Side-chain swaps in a minibinder against a spore germination immunoglobulin-like domain protein

The target is a bacterial spore germination immunoglobulin-like domain-containing protein from a Vulcanimicrobiota bacterium, and the sequence used may be one domain of it. The binding site consists of several strands, their adjoining loops and a helical stretch.

Target sequence: MLHRMGALALTALLPACASRLPDPPANLAVGLAALPAPRLEPNGAPPRILGMRFSSLDVRRGQRWSGAVVTGTNVASVEVRTNLFSINVPKRTPGRFSFELNVLDTPPIFVRAYSLRIIARNSAGTEYEEDLPFRIR

Starting binder, 64 residues: MDFEEDLKLGFDFEKDDFTEEDYEQLLNELEKEFEVVDVFINEDGDLEIETINKEDGDPVSFFL

Predicted complex (target, then binder):
Amino acid sequence: MLHRMGALALTALLPACASRLPDPPANLAVGLAALPAPRLEPNGAPPRILGMRFSSLDVRRGQRWSGAVVTGTNVASVEVRTNLFSINVPKRTPGRFSFELNVLDTPPIFVRAYSLRIIARNSAGTEYEEDLPFRIR
Amino acid sequence: MDFEEDLKLGFDFEKDDFTEEDYEQLLNELEKEFEVVDVFINEDGDLEIETINKEDGDPVSFFL
Repeated sequence: MLHRMGALALTALLPACASRLPDPPANLAVGLAALPAPRLEPNGAPPRILGMRFSSLDVRRGQRWSGAVVTGTNVASVEVRTNLFSINVPKRTPGRFSFELNVLDTPPIFVRAYSLRIIARNSAGTEYEEDLPFRIR
Repeated sequence: MDFEEDLKLGFDFEKDDFTEEDYEQLLNELEKEFEVVDVFINEDGDLEIETINKEDGDPVSFFL
């Protein structure tokens, strides 16, 4: 435990690795920033997430919660998931996906932090994934 | 805790903080907003509760 002297050699790296909040992905919109327009892509191109927005990443039980994801037009599906739930996010128009739901008033054992996985897939099943910190209170 | 209790709930013992009472409470709350379509043990060994959001028909799954 405290006998790992090699940790001193990595001390200059620990502040970057130990940051409480890593920089958010560039495609996560914050505040009032507009989401980009979808991008026309060939069907076989890798899926891309061009922008995404969530009403919150720290939700309360019983709260209204929503998200929007903008992708290349070649994206067939978007899934928003944790180890507790999975939402198959409806496509509204090519490259635009959105959902809205009430967060369940769950038993307290589900009040914790999660990794929110946003997974875009093209029709061939190729995936692109962003991971965000997420919490249910 | 014994094997029969785990089989009644369809849960793995590694989730033993989760009780039958917690399961019933979760289902009661879930059914207010979601319609349960199926309950099964999925390929990862989780109890999966497949639902449809009553408001818009959007599919949502819950994992236990």

All structures and outcomes here are computed, and none has been measured in a laboratory. In the starting model, the binder's third strand pairs with the target through backbone hydrogen bonds to L84, S86 and N88, while its second helix lies against the target segment from N102 to F110. Each round compares a variant with the parent, the best design so far.

Round 1. F62L shrinks a third-strand residue of the binder whose ring rests on target F85 and L104. According to the prediction, the swap makes the binder worse at holding the target. Leucine only grazes target L84, F85 and L104, the pose shifts, and binder F63 loses contact with target N83. The smaller side chain probably underfills this hydrophobic patch, and the parent stays.

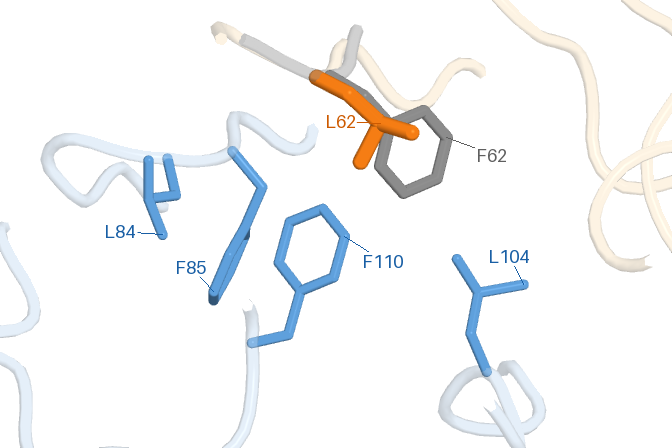
F62L beside target L84, F85, L104 and F110, with the old side chain in gray, the new one in orange and target residues in blue. These views use one predicted model apiece and draw its polar contacts as dashes; the text goes by what most predictions agree on, which may be fewer bonds.

Round 2. S61Y puts a large ring on a binder residue that forms a backbone hydrogen bond with target S86. The variant should bind less tightly than the parent and is dropped. Tyrosine keeps the bond and leans on S86, but binder V60 parts from target I87, suggesting that the bulk disturbs the neighbouring fit.

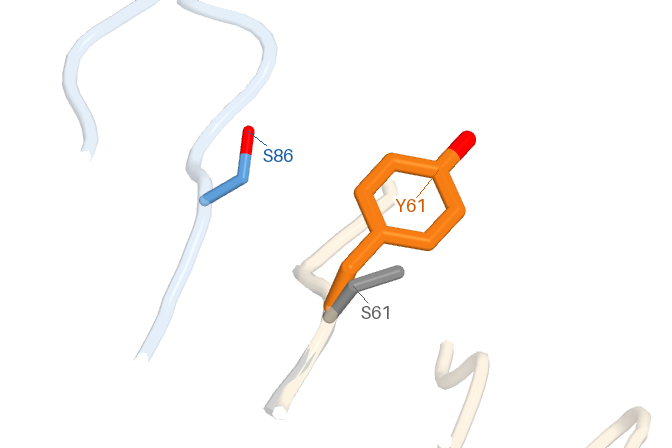
S61Y next to target S86.

Round 3. F63Q replaces a binder phenylalanine that touches target R81, N83, L84, F85 and S86 and shares a backbone hydrogen bond with L84. Should it be adopted, the target is predicted to be held far more weakly. No reliable bound arrangement emerges, and F63 stays. A flexible, polar amide probably cannot replace the ring's broad packing surface.

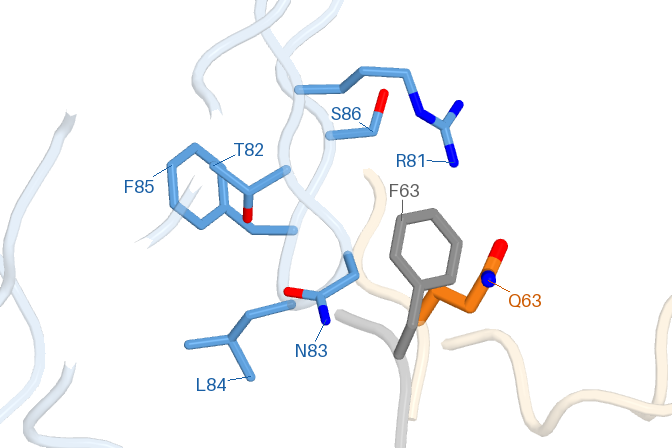
F63Q laid onto the parent's pose, with target R81 through S86.

Round 4. E29Q removes a negative charge from the binder's second helix, where glutamate lies against the similarly charged target D105. The prediction is a weaker hold on the target, so E29 remains. Glutamine still touches D105 without the charge repulsion, but binder L26 loses target F110. That lost packing may outweigh any electrostatic relief.

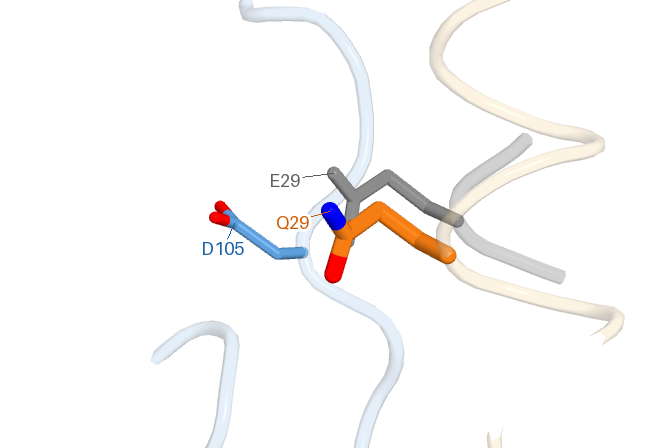
E29Q beside target D105.

Round 5. E29H places an imidazole ring at the same binder position, replacing the acid next to target D105. This variant should bind far less tightly than the parent and is set aside. The model cannot place it with confidence. Both replacements remove the like charge and both fare worse, so glutamate may contribute something that the contacts do not reveal.

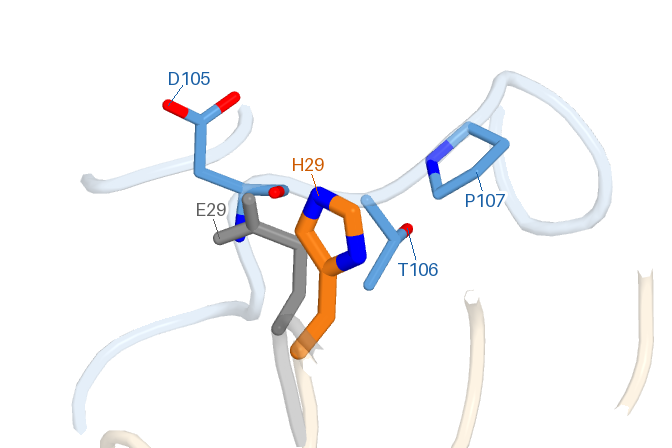
E29H with target D105, T106 and P107.

Round 6. V60H changes the third-strand valine that sits against target I87. With this swap, the target is expected to be held far more weakly, and the parent stands. The binding geometry becomes uncertain. Valine favors strands and offers isoleucine a compact nonpolar partner, qualities that the larger, more polar histidine probably cannot match.

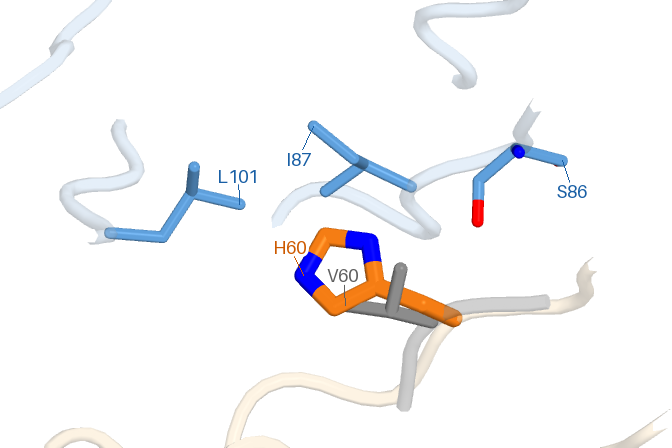
V60H superimposed on the parent's pose, near target S86, I87 and L101.

Round 7. L30F enlarges a leucine in the binder's second helix that contacts target L104. According to the prediction, the binder becomes much worse at holding the target. No dependable complex is obtained, and L30 is retained. Binder F34 and F62 also meet L104, so there may be no room for another ring.

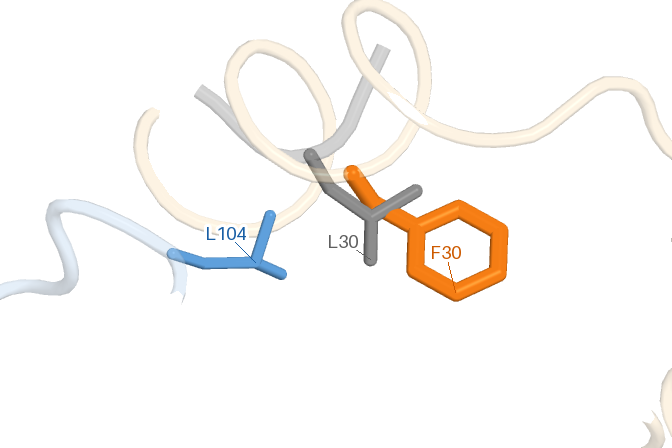
L30F against target L104.

Round 8. Q25N removes one methylene from a second-helix residue resting on target P107. The variant should bind less tightly than the parent and is not kept. Asparagine scarcely reaches the proline. Because the amide is preserved, side-chain length is the likely cause, although asparagine is also less suited to helices.

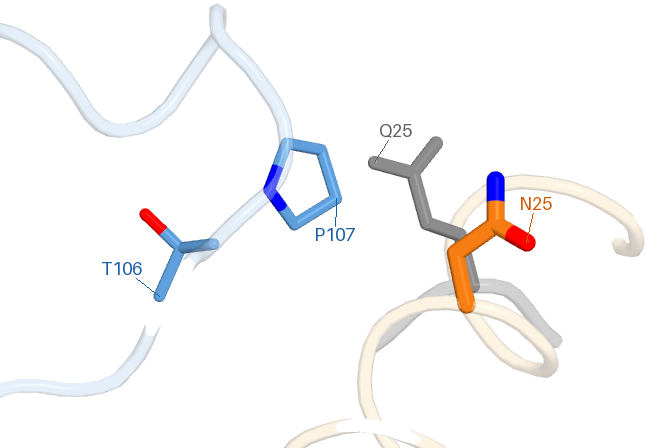
Q25N near target T106 and P107.

Round 9. F34V alters the binder's first strand, where the phenylalanine reaches target L104. Should it be adopted, a far weaker hold is predicted, so F34 stays. The model finds no convincing placement for the variant. Valine is hydrophobic but probably too short, leaving a gap beside L104 or within the binder itself.

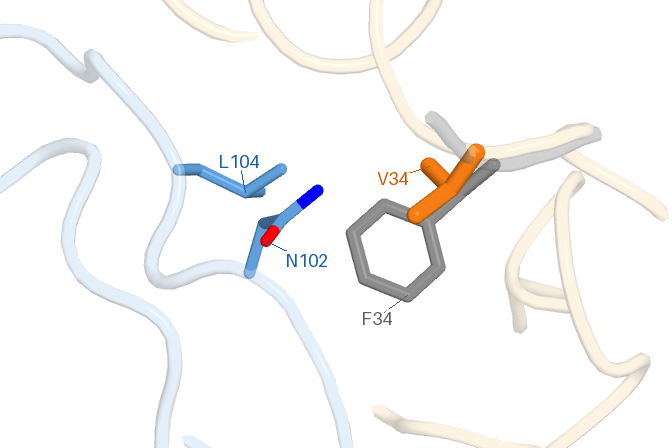
F34V with target N102 and L104.

Round 10. F18Y, D22H and F63L are made together. In the parent, loop residue F18 touches target I109 and F110, helix residue D22 touches target P107, and F63 covers target R81 and N83 through S86. The prediction makes this binder far worse at holding the target, and none of the swaps is kept. Its bound position is unresolved. Losing the F63 ring is a plausible cause given round 3, but the three effects cannot be separated.

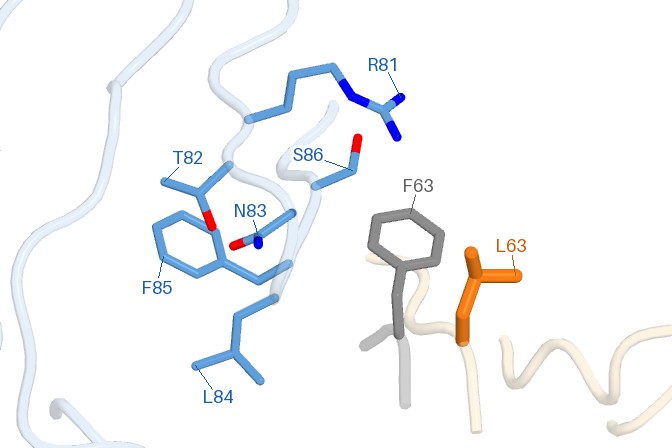
F63L laid onto the parent's pose, with target R81 through S86.

Round 11. S61E puts an acid on the binder strand where serine's backbone pairs with target S86. The variant should bind far less tightly than the parent and is discarded. There is no trustworthy complex to inspect. Together with S61Y, the result suggests that this position prefers a small side chain, with charge perhaps adding a further cost.

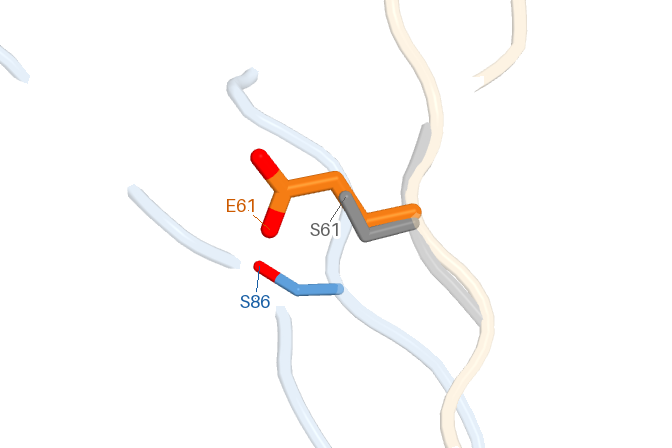
S61E beside target S86.

Round 12. P59I replaces a third-strand proline whose backbone forms a hydrogen bond with target N88. With it adopted, the target is predicted to be held more tightly, and the variant becomes the parent. Isoleucine keeps the bond and adds packing against N88, while binder L64 eases away from target F110. The added contact, or isoleucine's preference for strands, may account for the gain in this background.

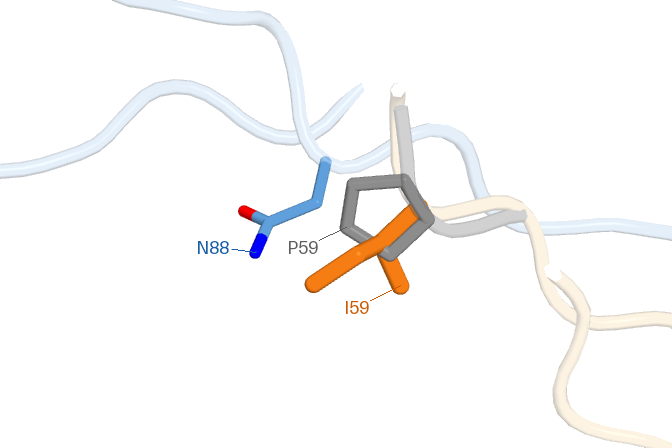
P59I next to target N88.

Round 13. L64M changes the binder's last residue, which now only brushes target F110. According to the prediction, the binder is no better or worse at holding the target, so the parent is unchanged. Methionine finds no lasting contact, and a salt bridge between binder D58 and target R92 disappears. Neither that bridge nor the terminal contact seems to contribute much.

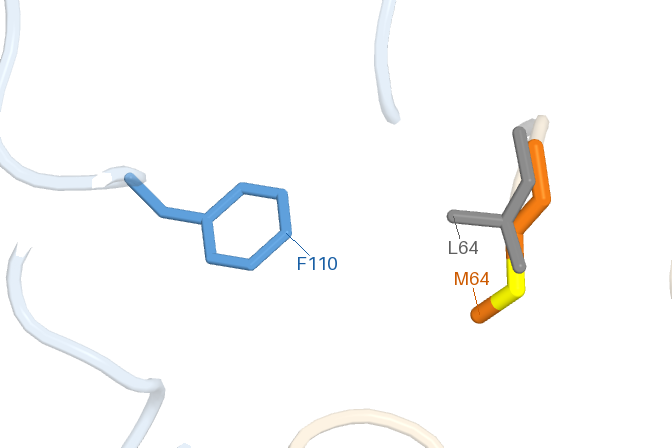
L64M near target F110.

Round 14. D17E, D22T and F62Q are combined. Binder D17, in a loop, touches target I109, while D22 meets target P107 and F62 lies on target F85 and L104. The variant should bind far less tightly than the parent and is dropped. It cannot be positioned reliably. A polar residue at position 62 would plausibly suit that hydrophobic patch poorly, although the other swaps may share the responsibility.

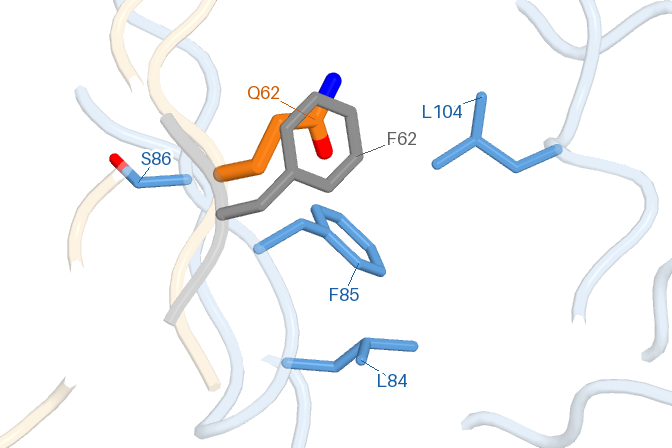
F62Q among target L84, F85, S86 and L104.

Round 15. F18I exchanges the binder loop's ring, which contacts target I109 and F110, for a branched aliphatic side chain. A tighter hold on the target is expected, and the swap is carried forward. Isoleucine keeps both contacts, while binder D22 gains target I109 and binder L26 gains target T106. The smaller residue may let the second helix settle closer.

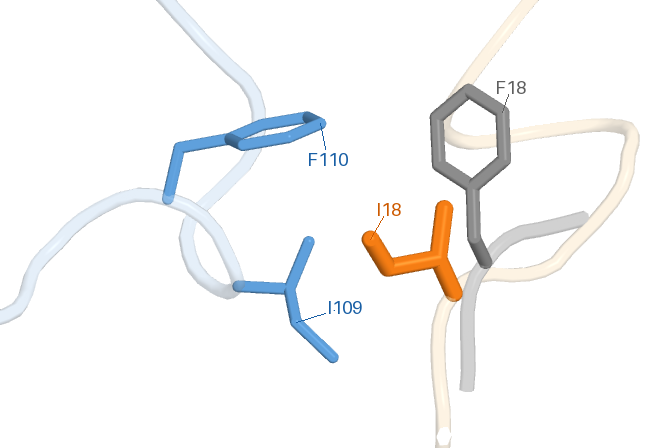
F18I with target I109 and F110.

Round 16. L26F enlarges a second-helix residue lying against target T106, P107 and F110. According to the prediction, it makes the binder better at holding the target, and this variant is the new parent. Phenylalanine retains those partners and also reaches target L84 and L104. Unlike position 30, this position appears to have hydrophobic space for a ring to fill.

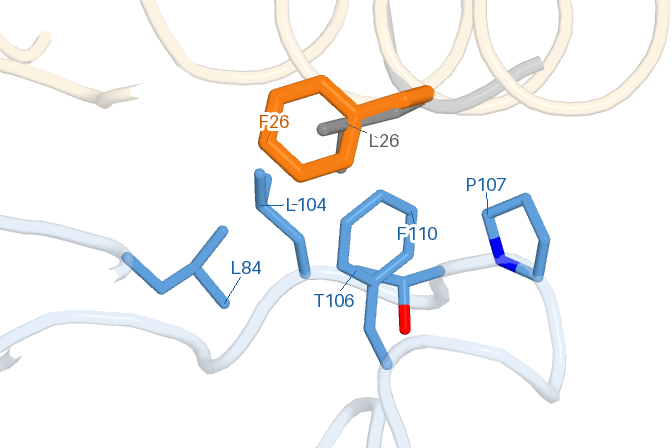
L26F among target L84, L104, T106, P107 and F110.

Round 17. D16A, Y23A and D46R alter a loop, the second helix and the second strand of the binder, at positions with no persistent target contact. The variant should bind about as well as the parent and is not adopted. The alanines make no stable contact either. R46 lies against target N83 and forms hydrogen bonds with it, including to its backbone, but binder F63 loses N83. The gain and loss may cancel, although no swap is tested alone.

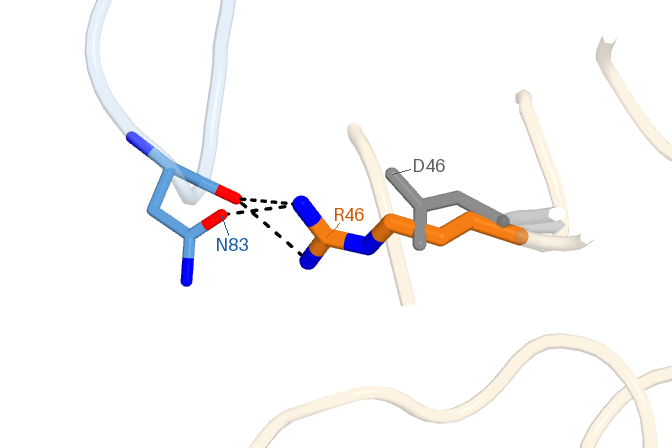
D46R beside target N83.

Round 18. D6V and D16A remove acids from the binder's first helix and a loop, neither in steady contact with the target, while I59P restores proline opposite target N88. Should all three be adopted, the target is predicted to be held more tightly, and they are kept. V6 and A16 gain no lasting contacts, P59 retains both the backbone bond and the packing with N88, and binder I18 loses target I109 and F110. These contacts do not explain the gain, and no single swap can be credited. In particular, the result does not show that proline beats isoleucine, which did better when tested alone.

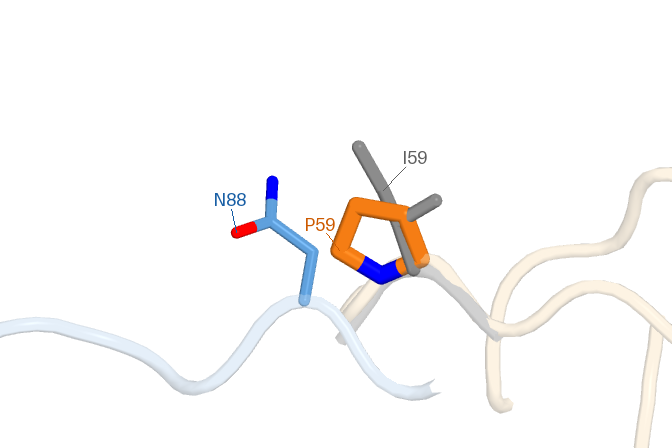
I59P next to target N88.

The best design overall is the round 18 variant, which differs from the start by D6V, D16A, F18I and L26F. It is predicted to bind far better than the starting binder, and its interface is modelled with confidence.

Final sequence: MDFEEVLKLGFDFEKADITEEDYEQFLNELEKEFEVVDVFINEDGDLEIETINKEDGDPVSFFL

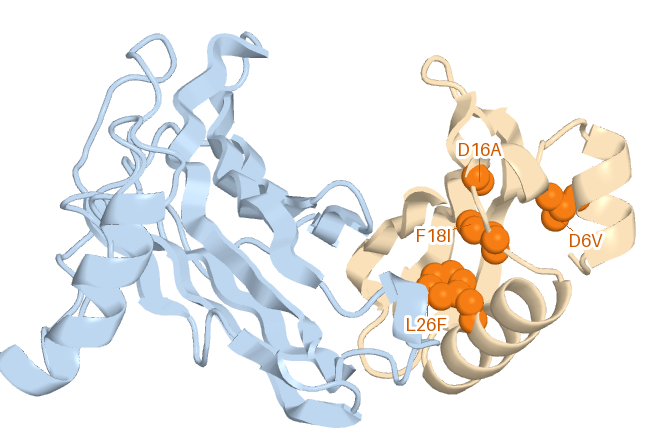
The final complex, with the target in pale blue, the binder in pale orange and the side chains that differ from the start as orange spheres.

The predictions favor a binder strand that pairs with target N88, S86 and L84 through the backbone at positions 59, 61 and 63. Along it, they prefer a compact hydrophobic residue at 60, a small one at 61 and phenylalanines at 62 and 63. Position 59 accommodates proline or isoleucine, and position 64 leucine or methionine.

Beside the strand, the predictions favor a closely fitted hydrophobic cluster around target L104, with rings at binder positions 26 and 34 and leucine at 30. They also prefer isoleucine over phenylalanine at 18, glutamine's reach at 25, and glutamate at 29 despite the nearby target D105. The changes they disfavor are smaller or polar replacements for the rings at 34, 62 and 63, and added bulk at 30, 60 or 61.